The target is an ACT domain-containing protein from a Saprospiraceae bacterium.

Target sequence: MDKKIRLHQLNFPIGITQLPLTEPIPHWVFDSPFFQLVRTPDECSVVCAMEYFPDKLIVEPRWKGFYVEGPLDFSLTGILHQITSPLAKAAIPIFAISTFLTDYVLVREMDWGRAIEALGQAGMEVLD

Starting nanobody, numbered sequentially: EVQLVESGGGLVQPGGSLRLSCAASGFTSSRNGWAWFRQAPGKEREGVSGISGSGSSTYYADSVKGRFTISSDNAKNTVYLQMNSLRPEDTAVYYCARVGYNMEFDVDGEYALYWGKGTLVTVSS

Backbone model:
């Protein structure tokens, strides 16, 4: 089992917040080159690159992310588990995003160093 | 559905005290913060105080610092505002809100997630 999972760093900090269900989605969300919107009956969850949030909407903590070098085949199993398991053992909170092509994992900026170390000990390196 | 219900408003003399409470029902998260806003007759709504979901960060408008104290009880899904040394200028309808951000910079509540119905505080000289 020596096929390494290759991980790539996102080169920008990320903010995560909620927006009101009763209002239109603000246009600044769509200006971010990386964003996620998830709407459920209970919330509107928003992920954006931190610099795209309006100045008056300060979100904390700051997050950093990486993604699995893909594209991932839909028949693959356990990829996200392999990544998140060592992070969980290190008690590092995560925010996971699965897309059509791959998985993204976010950790708090304050946890980045510990996350890189935990992944490295599990045989996974986060590249540039 | 999320509902926020304020209580504790009323009529009080200048220099007196009141304690407002706001309880949330329905689905919300301990990650969310709380904020208190107020609106006096003929004025725009303004931010009064905020507290983070963890309780570790608090915010107070300059006009209330030293007189008002915000606190929360996650087990009861409730936020409180202790108001001391009340002045006629504090007369307003007070609203609690749930927020997902640092309230300090959202003075009008544009991005507040859920709002209470409001409770009237009258400080009569």
């Amino acid at each position: 089992m020596d096929k390494k999972i290759r991980l790539h760093q996102l080169n920008f900090p990320i903010g995560i917040t909620q927006l009101p269900l009763t209002e239109p989605i603000p246009h600044w969300v769509f200006d971010s080159p990386f964003f996620q919107l998830v709407r459920t009956p209970d919330e509107c969850s928003v992920v954006c690159a931190m610099e795209y949030f309006p100045d008056k909407l300060i979100v904390e903590p700051r997050w950093k992310g990486f993604y699995v070098e893909g594209p991932l085949d839909f028949s693959l199993t356990g990829i996200l588990h392999q990544i998140t398991s060592p992070l969980a053992k290190a008690a590092i909170p995560i925010f996971a995003i699965s897309t059509f092509l791959t998985d993204y994992v976010l950790v708090r900026e304050m946890d980045w160093g510990r996350a890189i170390e935990a992944l490295g000990q599990a045989g996974m390196e986060v590249l540039d | 559905e999320v509902q926020l219900v304020e209580s504790g408003g009323g009529l009080v003399q200048p220099g007196g005290s009141l304690r407002l409470s706001c309880a949330a029902s329905g689905f919300t998260s301990s990650r969310n913060g709380w904020a208190w806003f107020r609106q006096a007759p003929g004025k725009e709504r303004e931010g009064v105080s905020g507290i983070s979901g963890s309780g570790s960060s608090t915010y107070y408008a300059d006009s209330v610092k030293g007189r008002f104290t915000i606190s929360s009880d996650n087990a009861k899904n409730t936020v409180y505002l202790q108001m001391n040394s009340l002045r006629p200028e504090d007369t307003a309808v007070y609203y609690c809100a749930r927020v997902g951000y640092n309230m300090e910079f959202d003075v009008d509540g544009e991005y507040a997630l859920y709002w209470g119905k409001g409770t009237l505080v009258t400080v009569s000289s």

Every structure and outcome here comes from a computer prediction, with nothing measured in a lab.

The first trial is Y101→Q + A112→V, in the binder's CDR3. Y101 rests against target L57, and A112 grazes target P20. Predicted affinity rises, making this design the incumbent. Q101 hydrogen-bonds to the backbone of target I16 and E60 and lies against target T17 and V59, while binder F105 leaves target I58. V112 still only grazes, so glutamine's pairing with exposed backbone is the likelier explanation, though the substitutions are not separated.

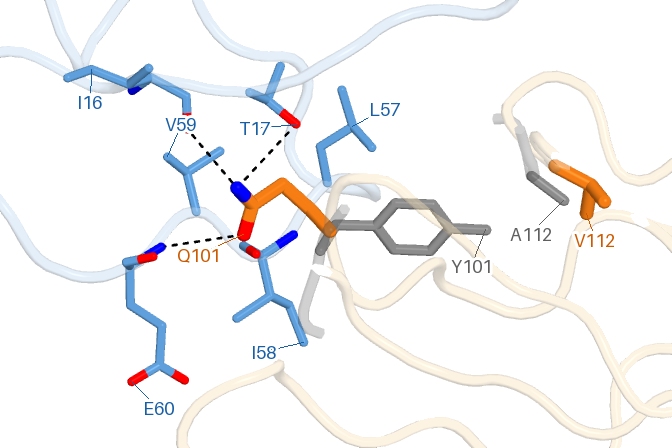
Y101→Q + A112→V near target I16, T17 and L57–E60, with old side chains gray, new ones orange and target residues blue. Here and below, any dashes link polar atoms that lie close in one sampled model; the text goes by what most predictions agree on, which may be fewer bonds.

Next comes S52→N + Q101→P + E110→F. S52, in CDR2, brushes target E60, Q101 holds the target backbone, and E110 forms a salt bridge with target K56. Predicted affinity falls sharply, and no reliable pose emerges. Proline lacks both glutamine's side-chain amide and a backbone NH, making it one plausible culprit.

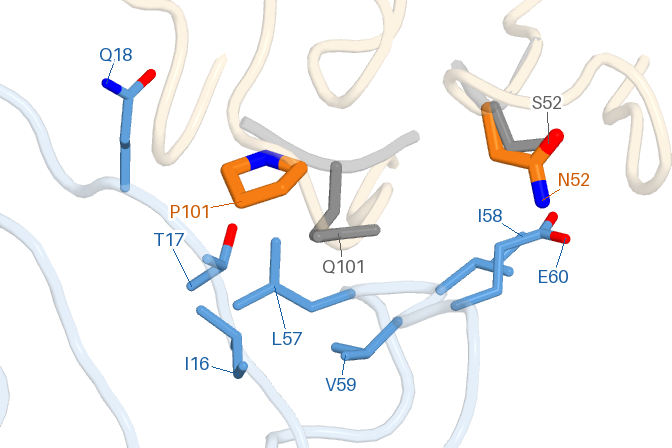
Q101→P + S52→N overlaid on the earlier pose, near target I16–Q18 and L57–E60.

In M103→I + E110→D, the methionine skims target K56 and the glutamate pairs with its charge. The result is a fall in predicted affinity. I103 meets target L57 and binder N102 gains a hydrogen bond to the target's I16 backbone, but D110 has no lasting partner. Aspartate may be too short to reach, though isoleucine's branching could equally explain the fall.

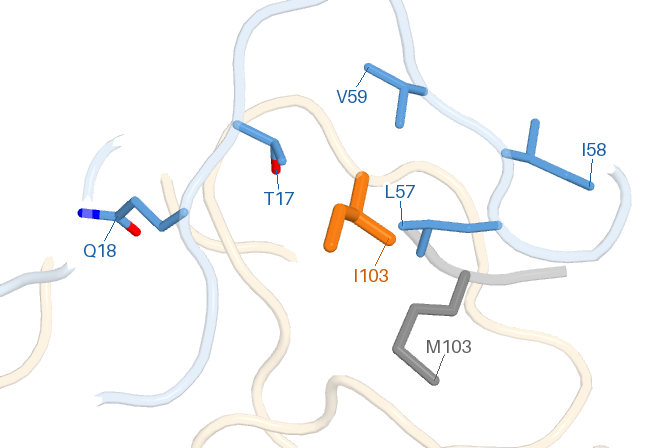
M103→I near target T17, Q18 and L57–V59, with the old binder overlaid on the new pose.

S52→K + Y111→L changes the serine beside target E60 and a CDR3 tyrosine that nestles against target L19, W28, K56 and L57, hydrogen-bonding to that tryptophan. Predicted affinity falls steeply. With no trustworthy pose, contacts cannot assign blame, but lysine may be too long for the serine's space.

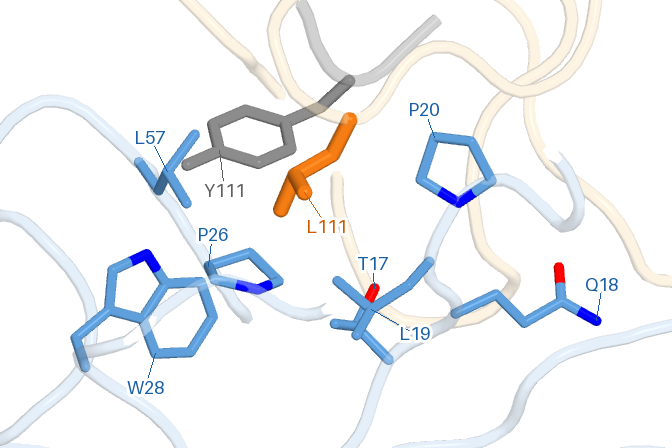
Y111→L among target L19, P20, P26, W28 and L57.

The fifth trial, S54→G + S56→D, alters CDR2, where S54 lightly touches target E60 and S56 hydrogen-bonds to it. A large fall in predicted affinity follows, leaving the binder's placement uncertain. Aspartate replaces a hydrogen-bond donor with a negative charge, which probably repels the glutamate.

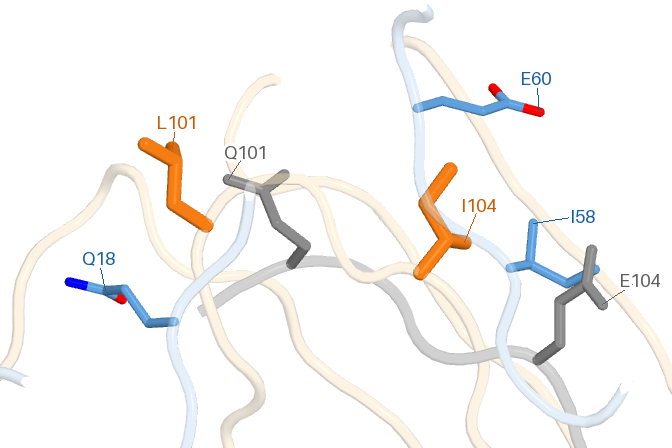
S56→D + S54→G overlaid on the earlier pose, beside target E60.

S57→G + Y111→W replaces another serine bonded to target E60, along with the tyrosine bonded to target W28. Predicted affinity falls far below the incumbent's, with no dependable pose. Glycine has no hydroxyl to offer, and tryptophan may be too broad for the tyrosine's site; either could be responsible.

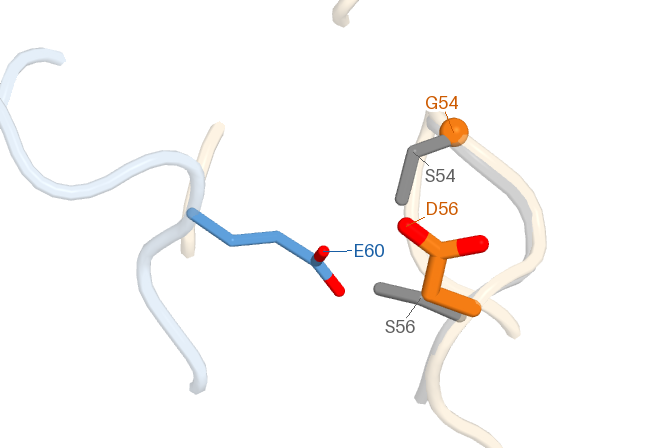
S56→D + S54→G overlaid on the earlier pose, beside target E60.



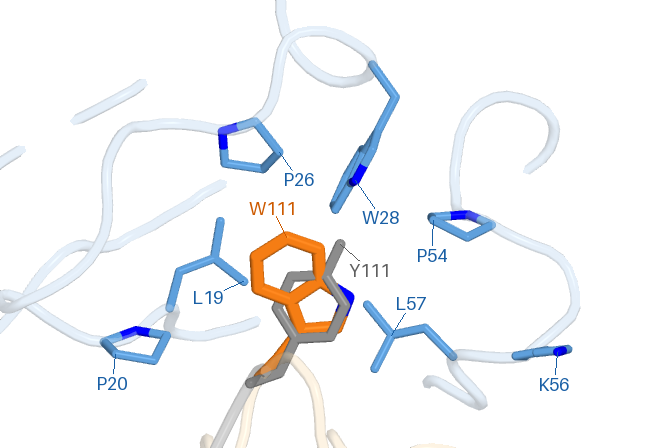
Y111→W among target L19, P26, W28, K56 and L57.

Then comes S57→I + N102→S + L113→Y. S57 bonds to target E60, N102 pairs backbone to backbone with target I58, and L113 sits on target Q18, L19 and P20. Predicted affinity falls heavily, and the complex cannot be placed with confidence. Losing the serine's hydrogen bond and crowding the leucine's site are both plausible causes.

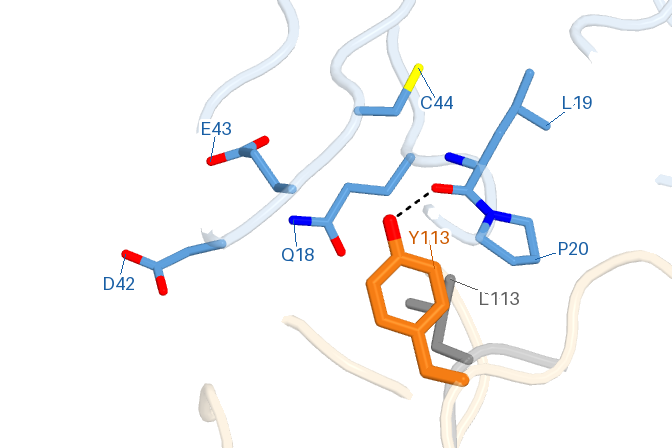
L113→Y near target Q18–P20 and D42–C44.

N32→L + Q101→L exchanges amides for hydrocarbon: N32, in CDR1, hydrogen-bonds to target Q18, and Q101 to the backbone of target I16 and E60. There is a steep fall in predicted affinity. L32 merely brushes target Q18, and L101 target T17 and Q18. This polar surface seems to need hydrogen bonds that leucine side chains cannot supply.

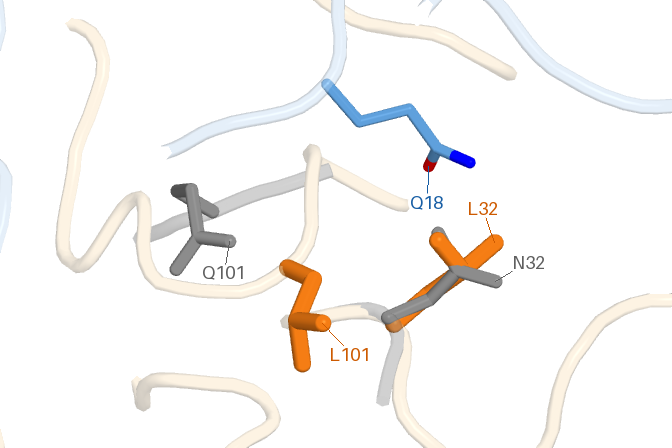
Q101→L + N32→L beside target Q18, with the old binder overlaid on the new pose.

The tenth trial is S52→Y + G100→S + Y114→G. The old residues make only glancing contacts: S52 with target E60, G100 with target T17 and Q18, and Y114 with target D42. Predicted affinity falls a long way, and the pose shifts. Y52 and G114 find no steady partner, and S100 remains marginal. Binder N102 and M103 gain contacts, but S57 loses target E60 and Y111 leaves target K56. Added bulk may be displacing the loops.

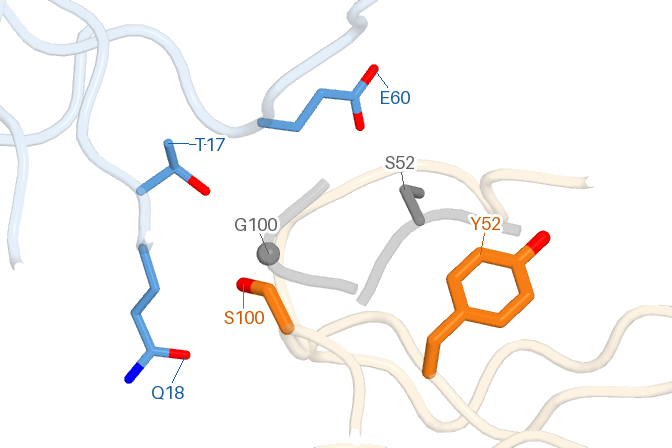
G100→S + S52→Y near target T17, Q18 and E60.

N32→D + E104→Y changes the partner of target Q18 and a CDR3 glutamate that leans on target K56 and pairs with its backbone. Predicted affinity falls sharply, without a credible pose. Aspartate cannot donate a hydrogen bond as asparagine does, which may matter, though the tyrosine could also disturb the backbone pairing.

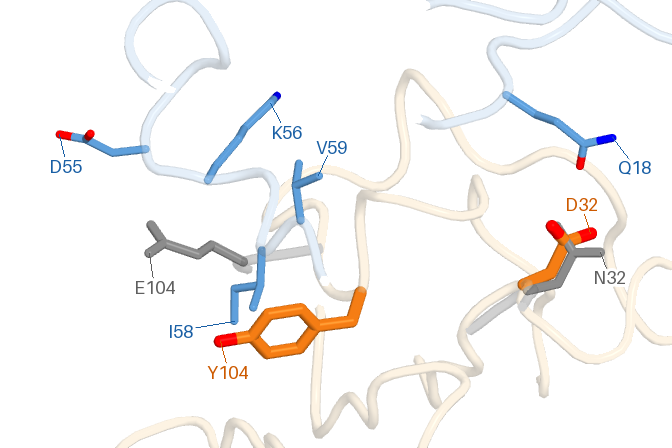
E104→Y + N32→D overlaid on the earlier pose, near target Q18, K56 and I58.

With S52→E + L113→V, the serine next to target E60 and the leucine covering target Q18, L19 and P20 are replaced. The fall in predicted affinity is large, and the pose is unresolved. Neighbouring glutamates would probably repel, and valine may not reach the leucine's patch.

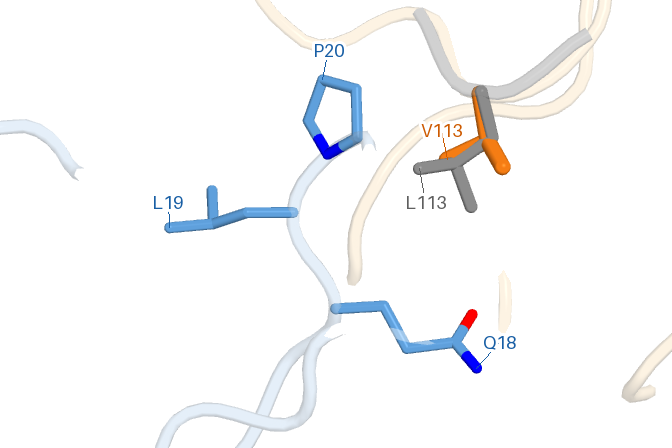
L113→V overlaid on the earlier pose, beside target Q18, L19 and P20.

The next trial is N102→V + Y111→L. N102 pairs with the backbone of target I58, while Y111 contacts target L19, W28, K56 and L57. Predicted affinity rises, and both substitutions pass into the incumbent. V102 keeps the backbone bond and adds packing against target I58. L111 touches only target L57, which binder M103 now also meets, and binder E110 loses its salt bridge. Valine favors an extended backbone, which may suit pairing with a target strand enough to outweigh the lost contacts.

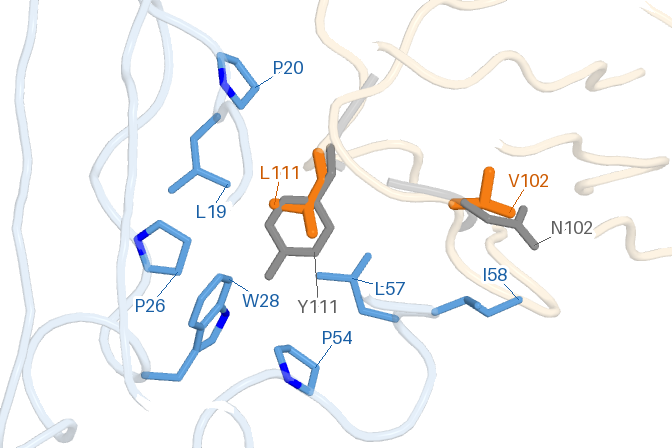
Y111→L + N102→V near target L19, W28, L57 and I58.

E104→I + L111→Y + V112→A follows. E104 now pairs with the backbone of target K56 and rests on target I58, L111 contacts target L57, and V112 grazes target P20. Predicted affinity falls steeply. Y111 regains a broad footprint and A112 still grazes, but I104 pairs with target I58 instead and presses on target E60, which loses its hydrogen bonds from binder S52, S54 and S56. The same pairing appeared with I104 in the Q101→L + E104→I trial, suggesting that isoleucine shifts the loop's register.

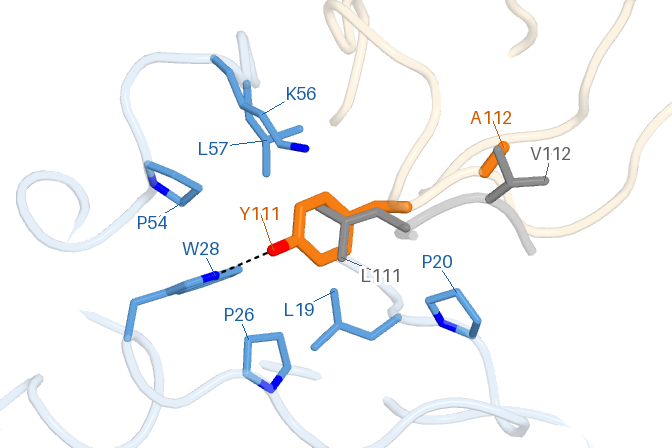
L111→Y + V112→A near target L19, P20, P26, W28 and L57.

In D106→N + Y114→N, the aspartate has no stable target contact and the tyrosine just reaches target D42. Predicted affinity is essentially unchanged, so the incumbent stays. Neither asparagine engages the target, suggesting peripheral positions. New contacts from binder Y59 to target I58 and binder R98 to target Q18 bring no evident benefit.

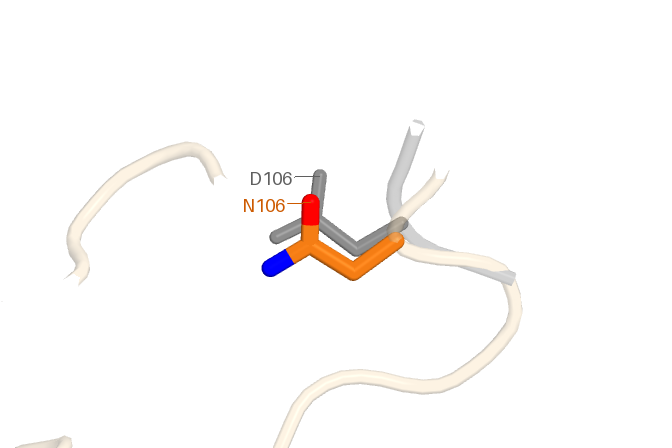
D106→N, with no target residue close enough to draw.

R31→N + D106→N + L111→Y changes two residues without steady target contacts, plus the leucine on target L57. Predicted affinity rises, and this becomes the incumbent. The asparagines remain unengaged, while Y111 spreads across target L19, P26, W28 and L57 and hydrogen-bonds to the tryptophan. That fuller fit is the likeliest reason, although the other substitutions may help indirectly.

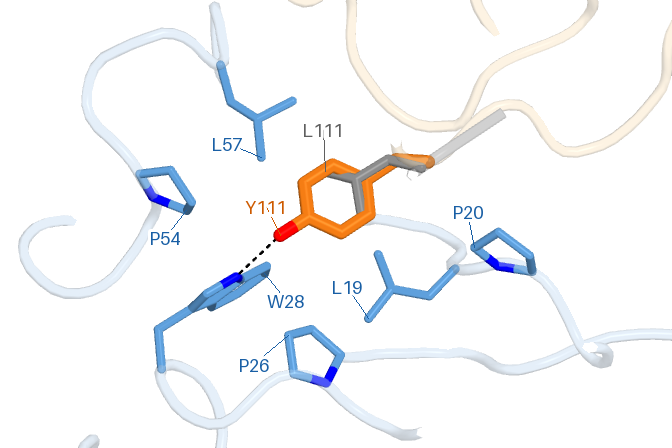
L111→Y among target L19, P26, W28 and L57.

This design is the best overall, with predicted affinity far above the start and a confidently modelled interface. It carries R31→N + Y101→Q + N102→V + D106→N + A112→V.

Final sequence: EVQLVESGGGLVQPGGSLRLSCAASGFTSSNNGWAWFRQAPGKEREGVSGISGSGSSTYYADSVKGRFTISSDNAKNTVYLQMNSLRPEDTAVYYCARVGQVMEFNVDGEYVLYWGKGTLVTVSS

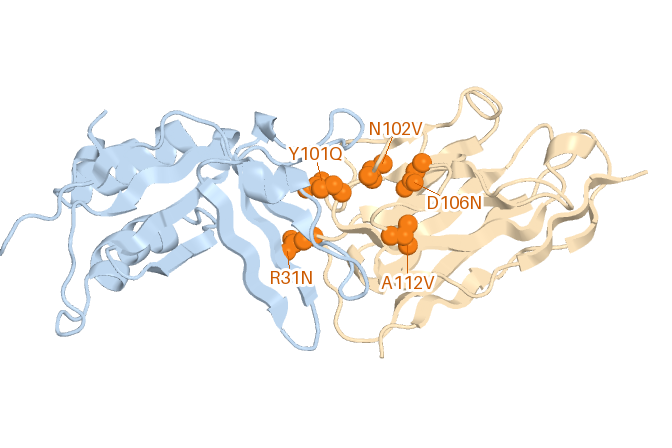
The final complex, with the target pale blue, the binder pale orange and side chains that differ from the start as orange spheres.

The predictions favor a CDR3 that runs along the target's exposed backbone: glutamine at 101 bonding to target I16 and E60, valine at 102 paired with target I58, and glutamate at 104 paired with target K56. Alongside, they favor tyrosine at 111 against the hydrophobic patch around target W28, though leucine is tolerated, and leucine at 113 over target Q18–P20. Polar contacts suit neutral donors, with asparagine at 32 for target Q18 and serines at 52, 54, 56 and 57 around target E60. Judging from combined substitutions, they disfavor bulk or charge among those serines, leucine or aspartate at 32, leucine or proline at 101, isoleucine or tyrosine at 104, tryptophan at 111, and resizing the leucine at 113.